The target is an MmcQ-like protein from Geodermatophilaceae, possibly a single domain of it: MDAAQAAALALALPGVTEADHHGRRSFRVGAGKVLATVPEDGVLNVMVGEDLARAVSAQPGIELLWWGQRLSGVRVQLAVVEPGQLEELLLDAWSHKAPAALRRQRGD

The starting binder is a nanobody of 121 residues: QVQLQESGGGLVQPGGSLRLSCAASGFTFSSYVMSWVRQAPGEGREWVSTIGIILNIAYYADSVEGRFTIARDNVKNTLYLLMDSLKSDDTAVYYCARRNLAASPWGFAYWGQGTQVTVSS

The predicted pose of the binder on its target:
């Protein structure tokens, strides 16, 4: 999977927009809550909940993402991540960041 | 009480087609990445295909790409595998499998009892 495919997945989630964050791409929802950022080529930071981050951290291409001592999500190597796994991570991050009205709009 | 029930298997000649179905219940089907996995006699389980949840992107093992089509119906809570151009090597029990996003880092917390596909002349 490459960066363009990852961005397309993020932007397909309800209410998600792309914005610049210090010269790097970021993906935001609702009142500007960040669900993902691109720290470098081939890598996506995904702001999943702590329980999920710990549960997936042993899987290929996934590392815990720390903000100081706070576990803020996972760091994902796009070339290594398993089929469909990035979508699971993005949906979890979105569900934690999106307001209830947008979650209802998803229509599932 | 996650339940997955495969159906649609059978005996078919080489070059034939089958459509497998997997009825899902006990969870919000549209929120989970779903897979087909198969097991030939005396072998380990082999990943076949996966379908996503955001854009319904389909992924295939090299051995089946171009011959198999995965699809999902989130209204009927049903996963499908359309198998065309079947070969003897496709003979296996086919399982519908759900990845468990939060409860299992191993990816395959749930699957059904399987449906037998036999390709024989």
């Amino acid at each position: 999977m490459d960066a363009a495919q990852a961005a397309a997945l993020a932007l397909a989630l309800p209410g998600v927009t792309e914005a610049d964050h210090h010269g790097r791409r970021s993906f935001r929802v609702g009142a500007g809550k960040v669900l993902a950022t691109v720290p470098e080529d081939g890598v996506l930071n995904v702001m999943v909940g702590e329980d999920l981050a710990r549960a997936v951290s042993a899987q290929p291409g996934i590392e815990l993402l720390w903000w100081g001592q706070r576990l803020s999500g996972v760091r994902v190597q796009l070339a290594v991540v398993e089929p469909g796994q990035l979508e699971e991570l993005l949906l979890d991050a979105w569900s934690h960041k999106a307001p209830a009205a947008l979650r209802r709009q998803r229509g599932d | 009480q996650v339940q997955l029930q495969e159906s649609g298997g059978g005996l078919v000649q080489p070059g034939g087609s089958l459509r497998l179905s997997c009825a899902a219940s006990g969870f919000t089907f549209s929120s989970y990445v779903m897979s087909w996995v198969r097991q030939a006699p005396g072998e380990g389980r082999e990943w076949v295909s996966t379908i996503g949840i955001i854009l319904n992107i389909a992924y295939y093992a090299d051995s089946v790409e171009g011959r198999f089509t995965i699809a999902r119906d989130n209204v009927k809570n049903t996963l499908y595998l359309l198998m065309d151009s079947l070969k003897s090597d496709d003979t296996a029990v086919y399982y519908c499998a759900r990845r468990n996003l939060a409860a299992s880092p191993w990816g395959f917390a749930y699957w059904g009892q399987g449906t037998q596909v036999t390709v024989s002349s």

The site is mostly helical and mixes hydrophobic side chains with acidic ones. The nanobody's CDR2 loop lies against target L9, A12, L13 and E87, while CDR1 and CDR3 meet around target E88. Residues are numbered sequentially along each chain, without an antibody scheme. All structures and binding effects here come from computational prediction, with no laboratory measurement behind them. Each variant is built on the best design so far, called the baseline.

Binder Y59 rests on target P83 and G84, and its CDR2 neighbor I57 grazes target L9 and E87. Is I57V/Y59I tolerated without loss of affinity? No, predicted affinity falls sharply, and the variant has no reliable pose. Shrinking both side chains may loosen this edge of the interface, though neither replacement can be singled out.

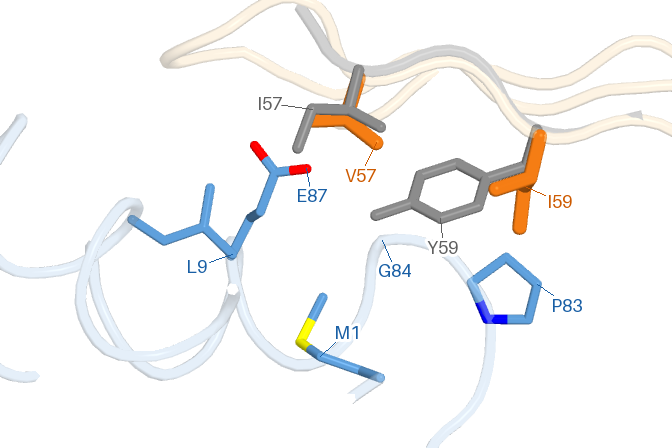
I57V/Y59I laid onto the baseline pose, with old side chains gray, new ones orange and target residues, including L9, P83 and E87, blue. Dashes in these pictures mark polar contacts in a single prediction; the text counts only contacts that most of the models share.

Binder T50 shares target P83 with Y59, while S30 in CDR1 just reaches target R106. Is binding worse or better with S30N/T50V/Y59M? Far worse, the prediction says. With no trustworthy pose to inspect, the cause stays open, and the starting design remains the baseline.

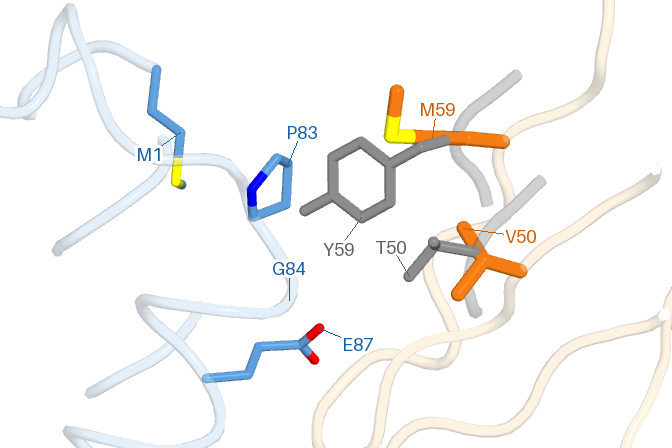
T50V and Y59M near target P83, G84 and E87.

Like S30, binder S31 and P105 make only glancing contact: S31 with target L91, and P105, in CDR3, with target A55 and Q59. Is the S30T/S31R/P105N variant a weaker or stronger partner? Stronger, it appears from the prediction, and it becomes the baseline. R31 forms a salt bridge with target D108, T30 still only brushes target R106, and N105 has no steady contact. A long, positive side chain reaching an acid is a plausible source of the gain, but all three replacements may contribute.

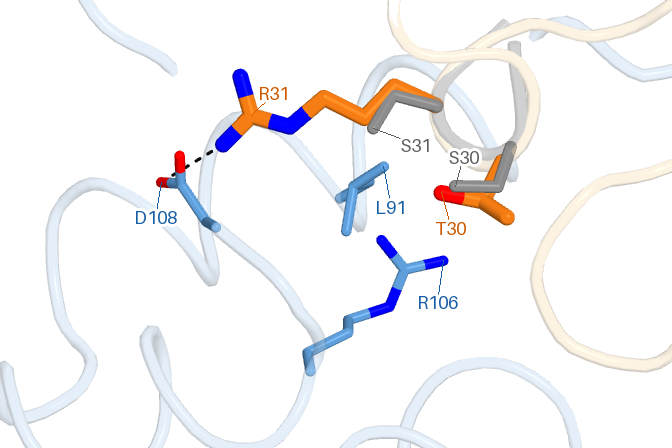
S30T and S31R beside target L91, R106 and D108.

In this baseline, binder I57 leans on target L9, and A102 in CDR3 has no lasting contact. Can the binder take I57L/A102M without losing affinity? Yes, predicted affinity is about the same, and the baseline stays. M102 reaches target D51 and L52, and binder Y59 gains a hydrogen bond to target E87, but L57 only skims the surface. The gains and the loss may cancel.

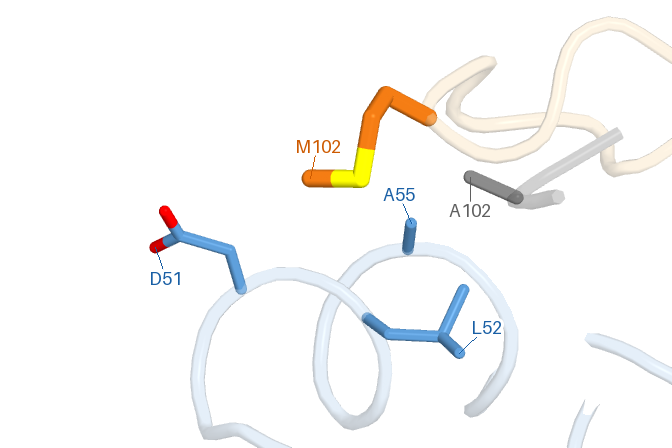
A102M near target D51, L52 and A55, with the baseline laid onto the variant's pose.

Neither A102 nor nearby binder S104 holds on to the target. Does A102R/S104P make binding worse or better? Better, as computed, and both replacements are kept. R102 forms a salt bridge with target D51 and lies along target L52 and A55. Over in CDR1, T30 gains hydrogen bonds to target R106 and D108, while binder W47, L55 and I57 lose some packing. Arginine may suit this spot by offering a charge as well as a long carbon chain. P104 makes no steady contact, but could help by stiffening the loop.

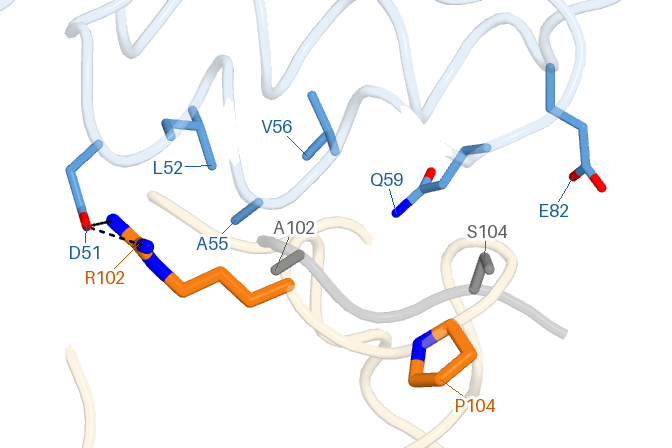
A102R/S104P with target D51, L52, A55 and Q59.

Binder R31 now sits against target L91 and D108, R102 pairs with target D51, and N105 lightly touches target Q59 and P60. Does R31S/R102A/N105P, which restores three starting residues, give a weaker or stronger partner? A much weaker one in the prediction, so it is set aside. All three restored residues make only faint contact, and binder T30, V33 and I53 lose hydrogen bonds. Removing two positive charges from an acidic surface probably accounts for part of the drop.

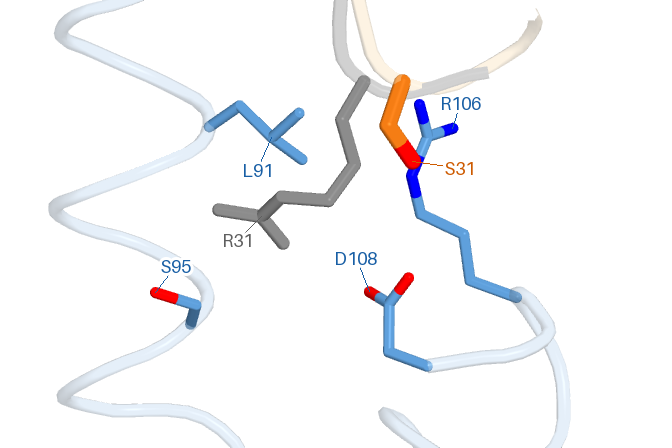
R31S next to target L91, S95, R106 and D108.

Three hydrophobic binder residues are heavily engaged. I54 covers target L9, A12, L13 and E87; L101 contacts target L52, V56, E88 and L89; and W106 lies over target E82, G84, Q85 and E88. Is I54N/L101R/W106N tolerated? No, predicted affinity drops steeply, and the nanobody adopts a different pose. N54 moves over to target Q85 and E88, R101 pairs with target E87, and N106 hardly makes contact. Making all three polar likely removes packing that holds the baseline in position.

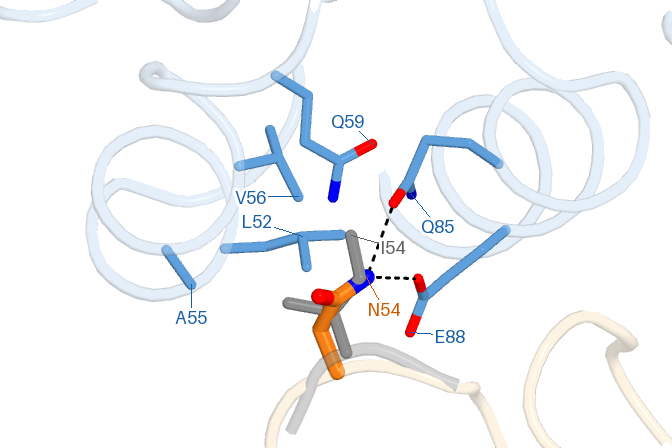
I54N among target L52, V56, Q85 and E88, with the baseline laid onto the variant's pose.

Binder L55, in CDR2, touches target L9 and A12, while L101 and R102 both meet target L52, with R102 also bridging to target D51. Is binding worse or better with L55Y/L101Q/R102N? It is predicted to be far worse, with no dependable pose. Extra bulk, lost hydrophobic contact and lost charge are all possible causes, and this variant cannot separate them.

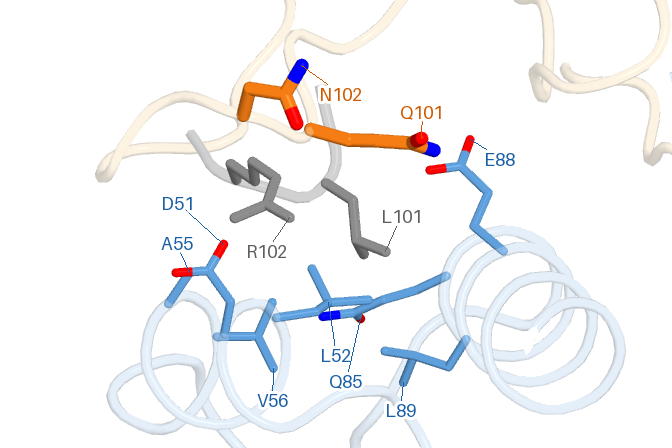
L101Q and R102N laid onto the baseline pose near target D51, L52, V56 and E88.

In CDR2, I53 presses against target E87, E88 and L91 and makes backbone hydrogen bonds to target E87 and R106. Binder Y59 by now only grazes target P83. Is the I53A/Y59K variant a weaker or stronger partner? Stronger, by prediction, and it becomes the baseline. A53 gives up the packing but keeps both backbone bonds, and K59 remains peripheral. In CDR1, T28 settles onto target D108, Y32 meets target E88, and T30 trades its bond to target D108 for one to the backbone of target R106. Binder R99 loses its salt bridge with target E82. The smaller alanine may let CDR1 seat differently, and lysine may suit the acidic surroundings, but neither is tested alone.

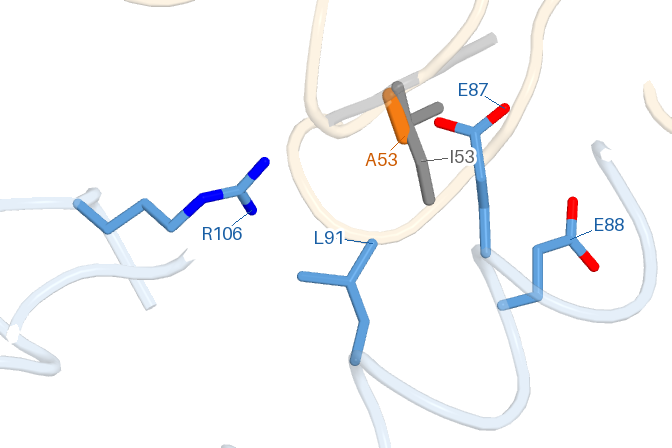
I53A facing target E87, E88, L91 and R106.

Binder I54 now nestles among target L9, A12, L13, E87 and L91, while K59 just reaches target P83. Does affinity survive I54T/K59R? No, the computed loss is large, and no convincing pose emerges. K59R keeps its charge, so suspicion falls more on threonine, which is branched like isoleucine but brings a hydroxyl to a largely hydrophobic patch.

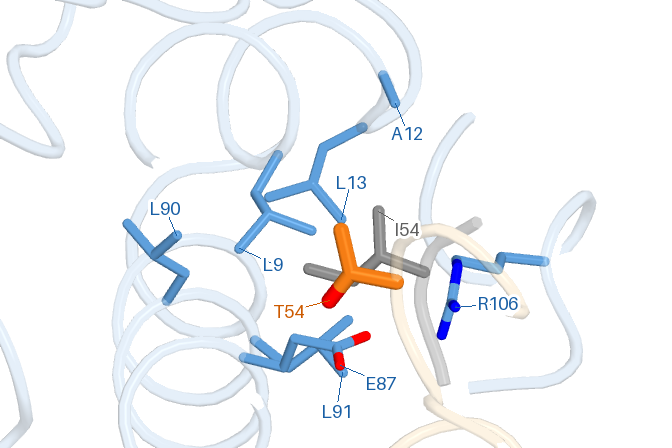
I54T laid onto the baseline pose among target L9, A12, L13 and L91.

With binder I54 in that patch, T28 touches target D108, and W106 both covers and hydrogen bonds to target E88. Is binding worse or better with T28F/I54F/W106V? Much worse in the model, which cannot place the binder with confidence. All three new residues are hydrophobic, so size and shape probably matter: phenylalanine may crowd the patch at 54, and valine cannot span the surface that tryptophan does.

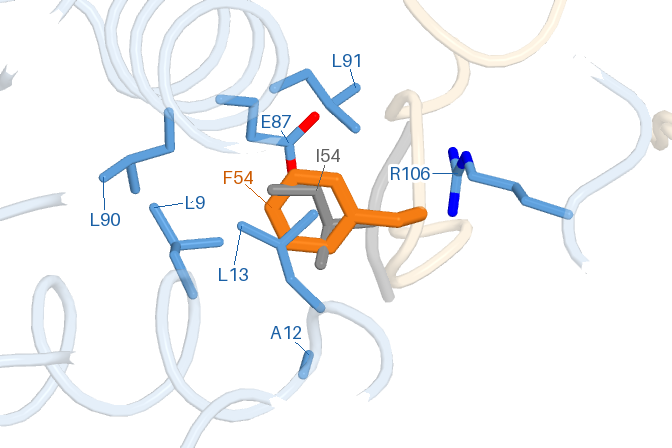
I54F with target L9, A12, L13, E87 and L91.

V33 in CDR1 lies against target G84 and E87, with a backbone hydrogen bond to target E88. Binder R102 rests on target L52 and A55. Is V33A/R102A a weaker or stronger partner? Far weaker, as predicted. The pose changes, and neither alanine keeps a steady contact. Trimming supports in two loops at once may leave too little to fix the orientation.

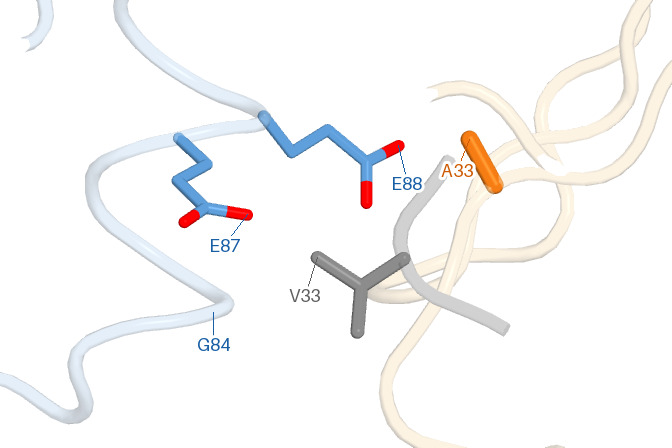
V33A near target G84, E87 and E88.

Alongside those contacts from V33 and R102, binder A53 holds target E87 and R106 through backbone bonds. Is V33H/A53Y/R102M tolerated? No, predicted affinity is far lower, and the pose is unresolved. Methionine at 102 appears earlier in a neutral variant, so crowding by the rings at 33 and 53 seems the likelier explanation.

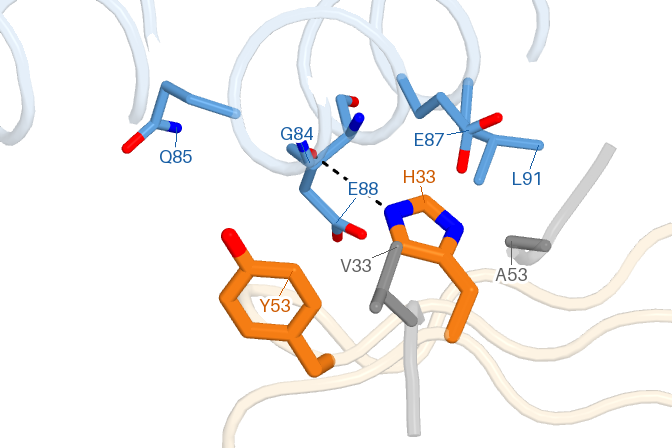
V33H and A53Y beside target G84, E87, E88 and L91.

Binder I54 sits by target L9 and L13, and W106 spreads over target G84, Q85 and E88. Does I54Y/W106Q make binding worse or better? Far worse, according to the calculation, which finds no reliable pose. Tyrosine may be too bulky for the patch, while glutamine can offer a hydrogen bond but lacks tryptophan's broad, flat face.

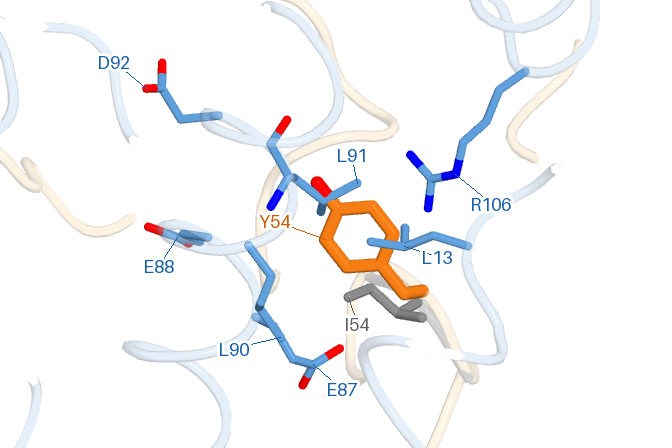
I54Y laid onto the baseline pose near target L13, E87, L90 and L91.

Back in CDR1, T30 hydrogen bonds to target R106 through both backbone and side chain. Binder R31 bonds to target S95 and pairs with target D108. Is the T30S/R31S variant a weaker or stronger partner? Weaker, it appears, though the predicted loss is less severe than the others. S30 keeps only the backbone bond, S31 touches target L91 in place of arginine's polar partners, and binder T28 leaves target D108. The baseline pair probably helps CDR1 hold the target's C-terminal end.

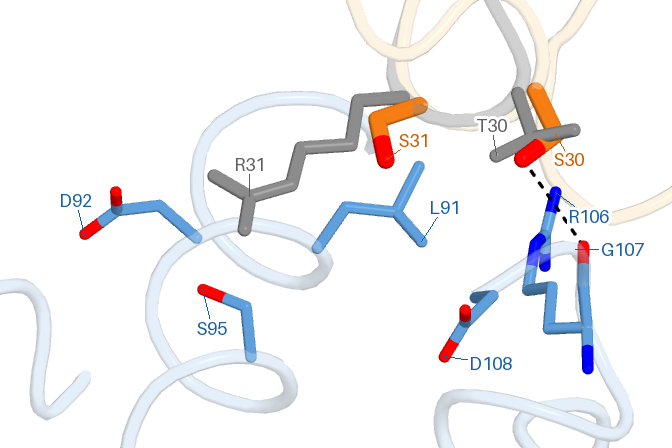
T30S/R31S with target L91, S95, R106 and D108.

Binder L55 contacts target L9 and A12, and W106 lies across the stretch from target E82 to E88. Is L55Y/W106Y accepted without loss of affinity? No, modelled affinity falls a long way, and no pose is credible. An aromatic ring alone may not be enough at 106, but L55Y also appears in an earlier poor variant and could be responsible.

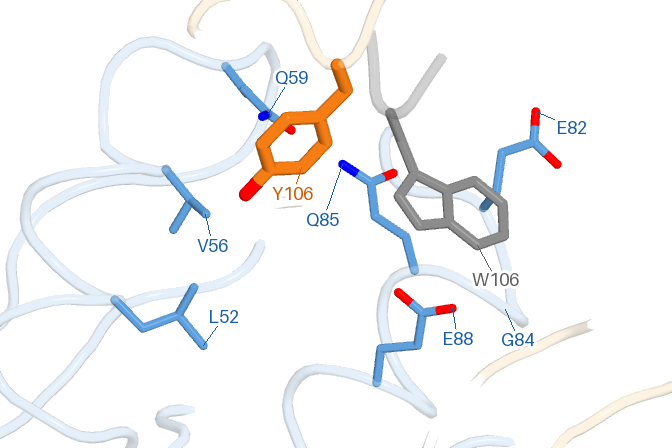
W106Y laid onto the baseline pose by target E82, G84, Q85 and E88.

Binder I54 fills the patch around target A12, while W106 bonds to target E88. Is binding worse or better with I54L/W106Q? Far worse in the prediction. L54 keeps most of isoleucine's contacts, missing only target A12, whereas Q106 has no steady contact at all. Binder L101 also lets go of target Q59 and L89, and binder Y32 of target E88. This suggests that tryptophan supports the surrounding interface, although leucine may carry a cost too.

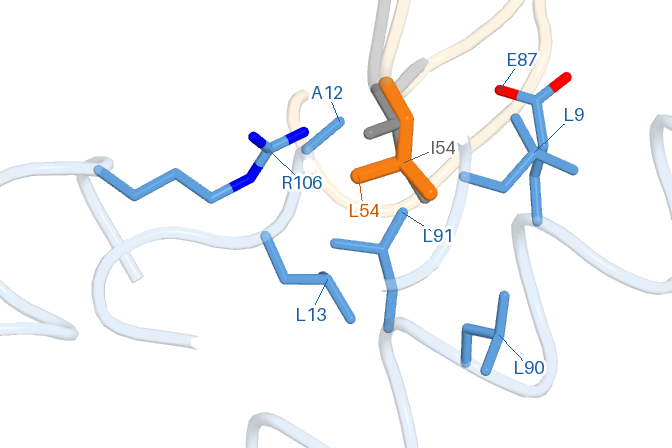
I54L among target L9, A12, L13, E87 and L91.

Binder T30 is hydrogen bonded to target R106, and N105 merely brushes target P60. Does T30S/N105A make a weaker or stronger partner? A far weaker one, as computed. S30 again loses the side-chain bond, binder T28 again leaves target D108, and A105 grazes target Q59. These small changes do not explain so large a drop. Since T30S/R31S costs less, N105 may matter to the shape of CDR3.

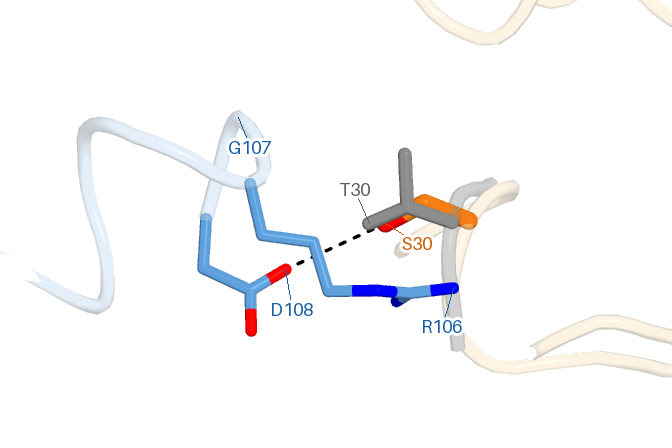
T30S beside target R106, G107 and D108.

Within CDR3, R102 lies on target L52 and A55, and W106 on target E82, G84, Q85 and E88. Is R102V/W106T tolerated? No, much of the predicted affinity is lost, and the binder finds no well-defined position. Two short, branched side chains probably cannot reach the surfaces that arginine and tryptophan cover. The baseline stands.

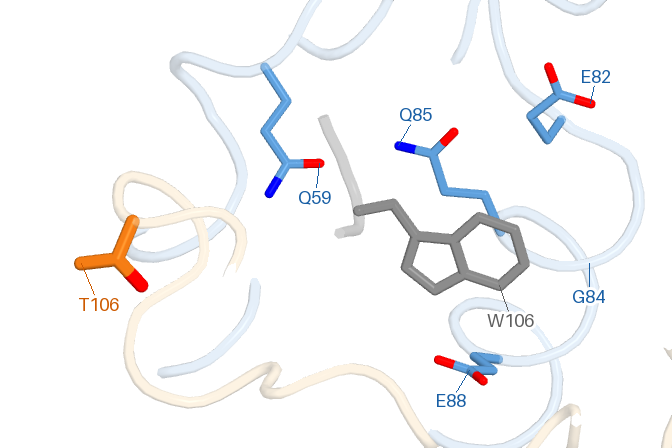
W106T laid onto the baseline pose near target E82, G84, Q85 and E88.

The best design overall combines S30T/S31R/P105N, A102R/S104P and I53A/Y59K. It is predicted to bind far better than the starting nanobody, and its interface is modelled with confidence.

Its sequence is: QVQLQESGGGLVQPGGSLRLSCAASGFTFTRYVMSWVRQAPGEGREWVSTIGAILNIAKYADSVEGRFTIARDNVKNTLYLLMDSLKSDDTAVYYCARRNLRAPNWGFAYWGQGTQVTVSS

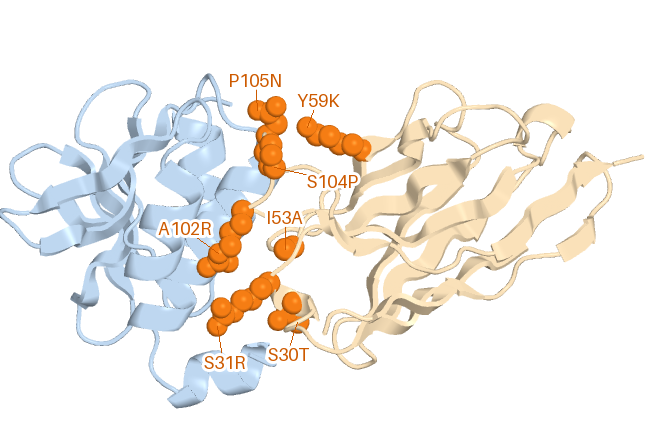
The final complex, with the target pale blue, the binder pale orange and side chains that differ from the start as orange spheres.

For this target, the predictions favor a closely fitted hydrophobic core. Aliphatic I54 and L55 on the binder cover the patch around target L9 and A12, and binder L101 meets target L52 and L89. Compact V33 and broad W106 lie against the target helix carrying G84, E87 and E88. A small residue is enough at binder position 53, where the backbone makes the hydrogen bonds.

Around that core, the predictions favor long, positive side chains near the target's acids. Binder R31 pairs with target D108, and R102 lies on target L52 and A55, close to D51, although that salt bridge does not persist in the final model. Threonine at binder position 30 adds a hydrogen bond to target R106 that serine does not keep. Binder K59, P104 and N105 belong to the favored combination but make little contact, so their individual value is uncertain.

The changes to avoid, on these predictions, are polar or aromatic replacements for binder I54, polar ones for L101, anything smaller than tryptophan at 106, rings at 33, 53 or 55, and short residues in place of R31 or R102. Each is tested only alongside other replacements, so the warning is firmest where the pattern recurs, especially at I54 and W106.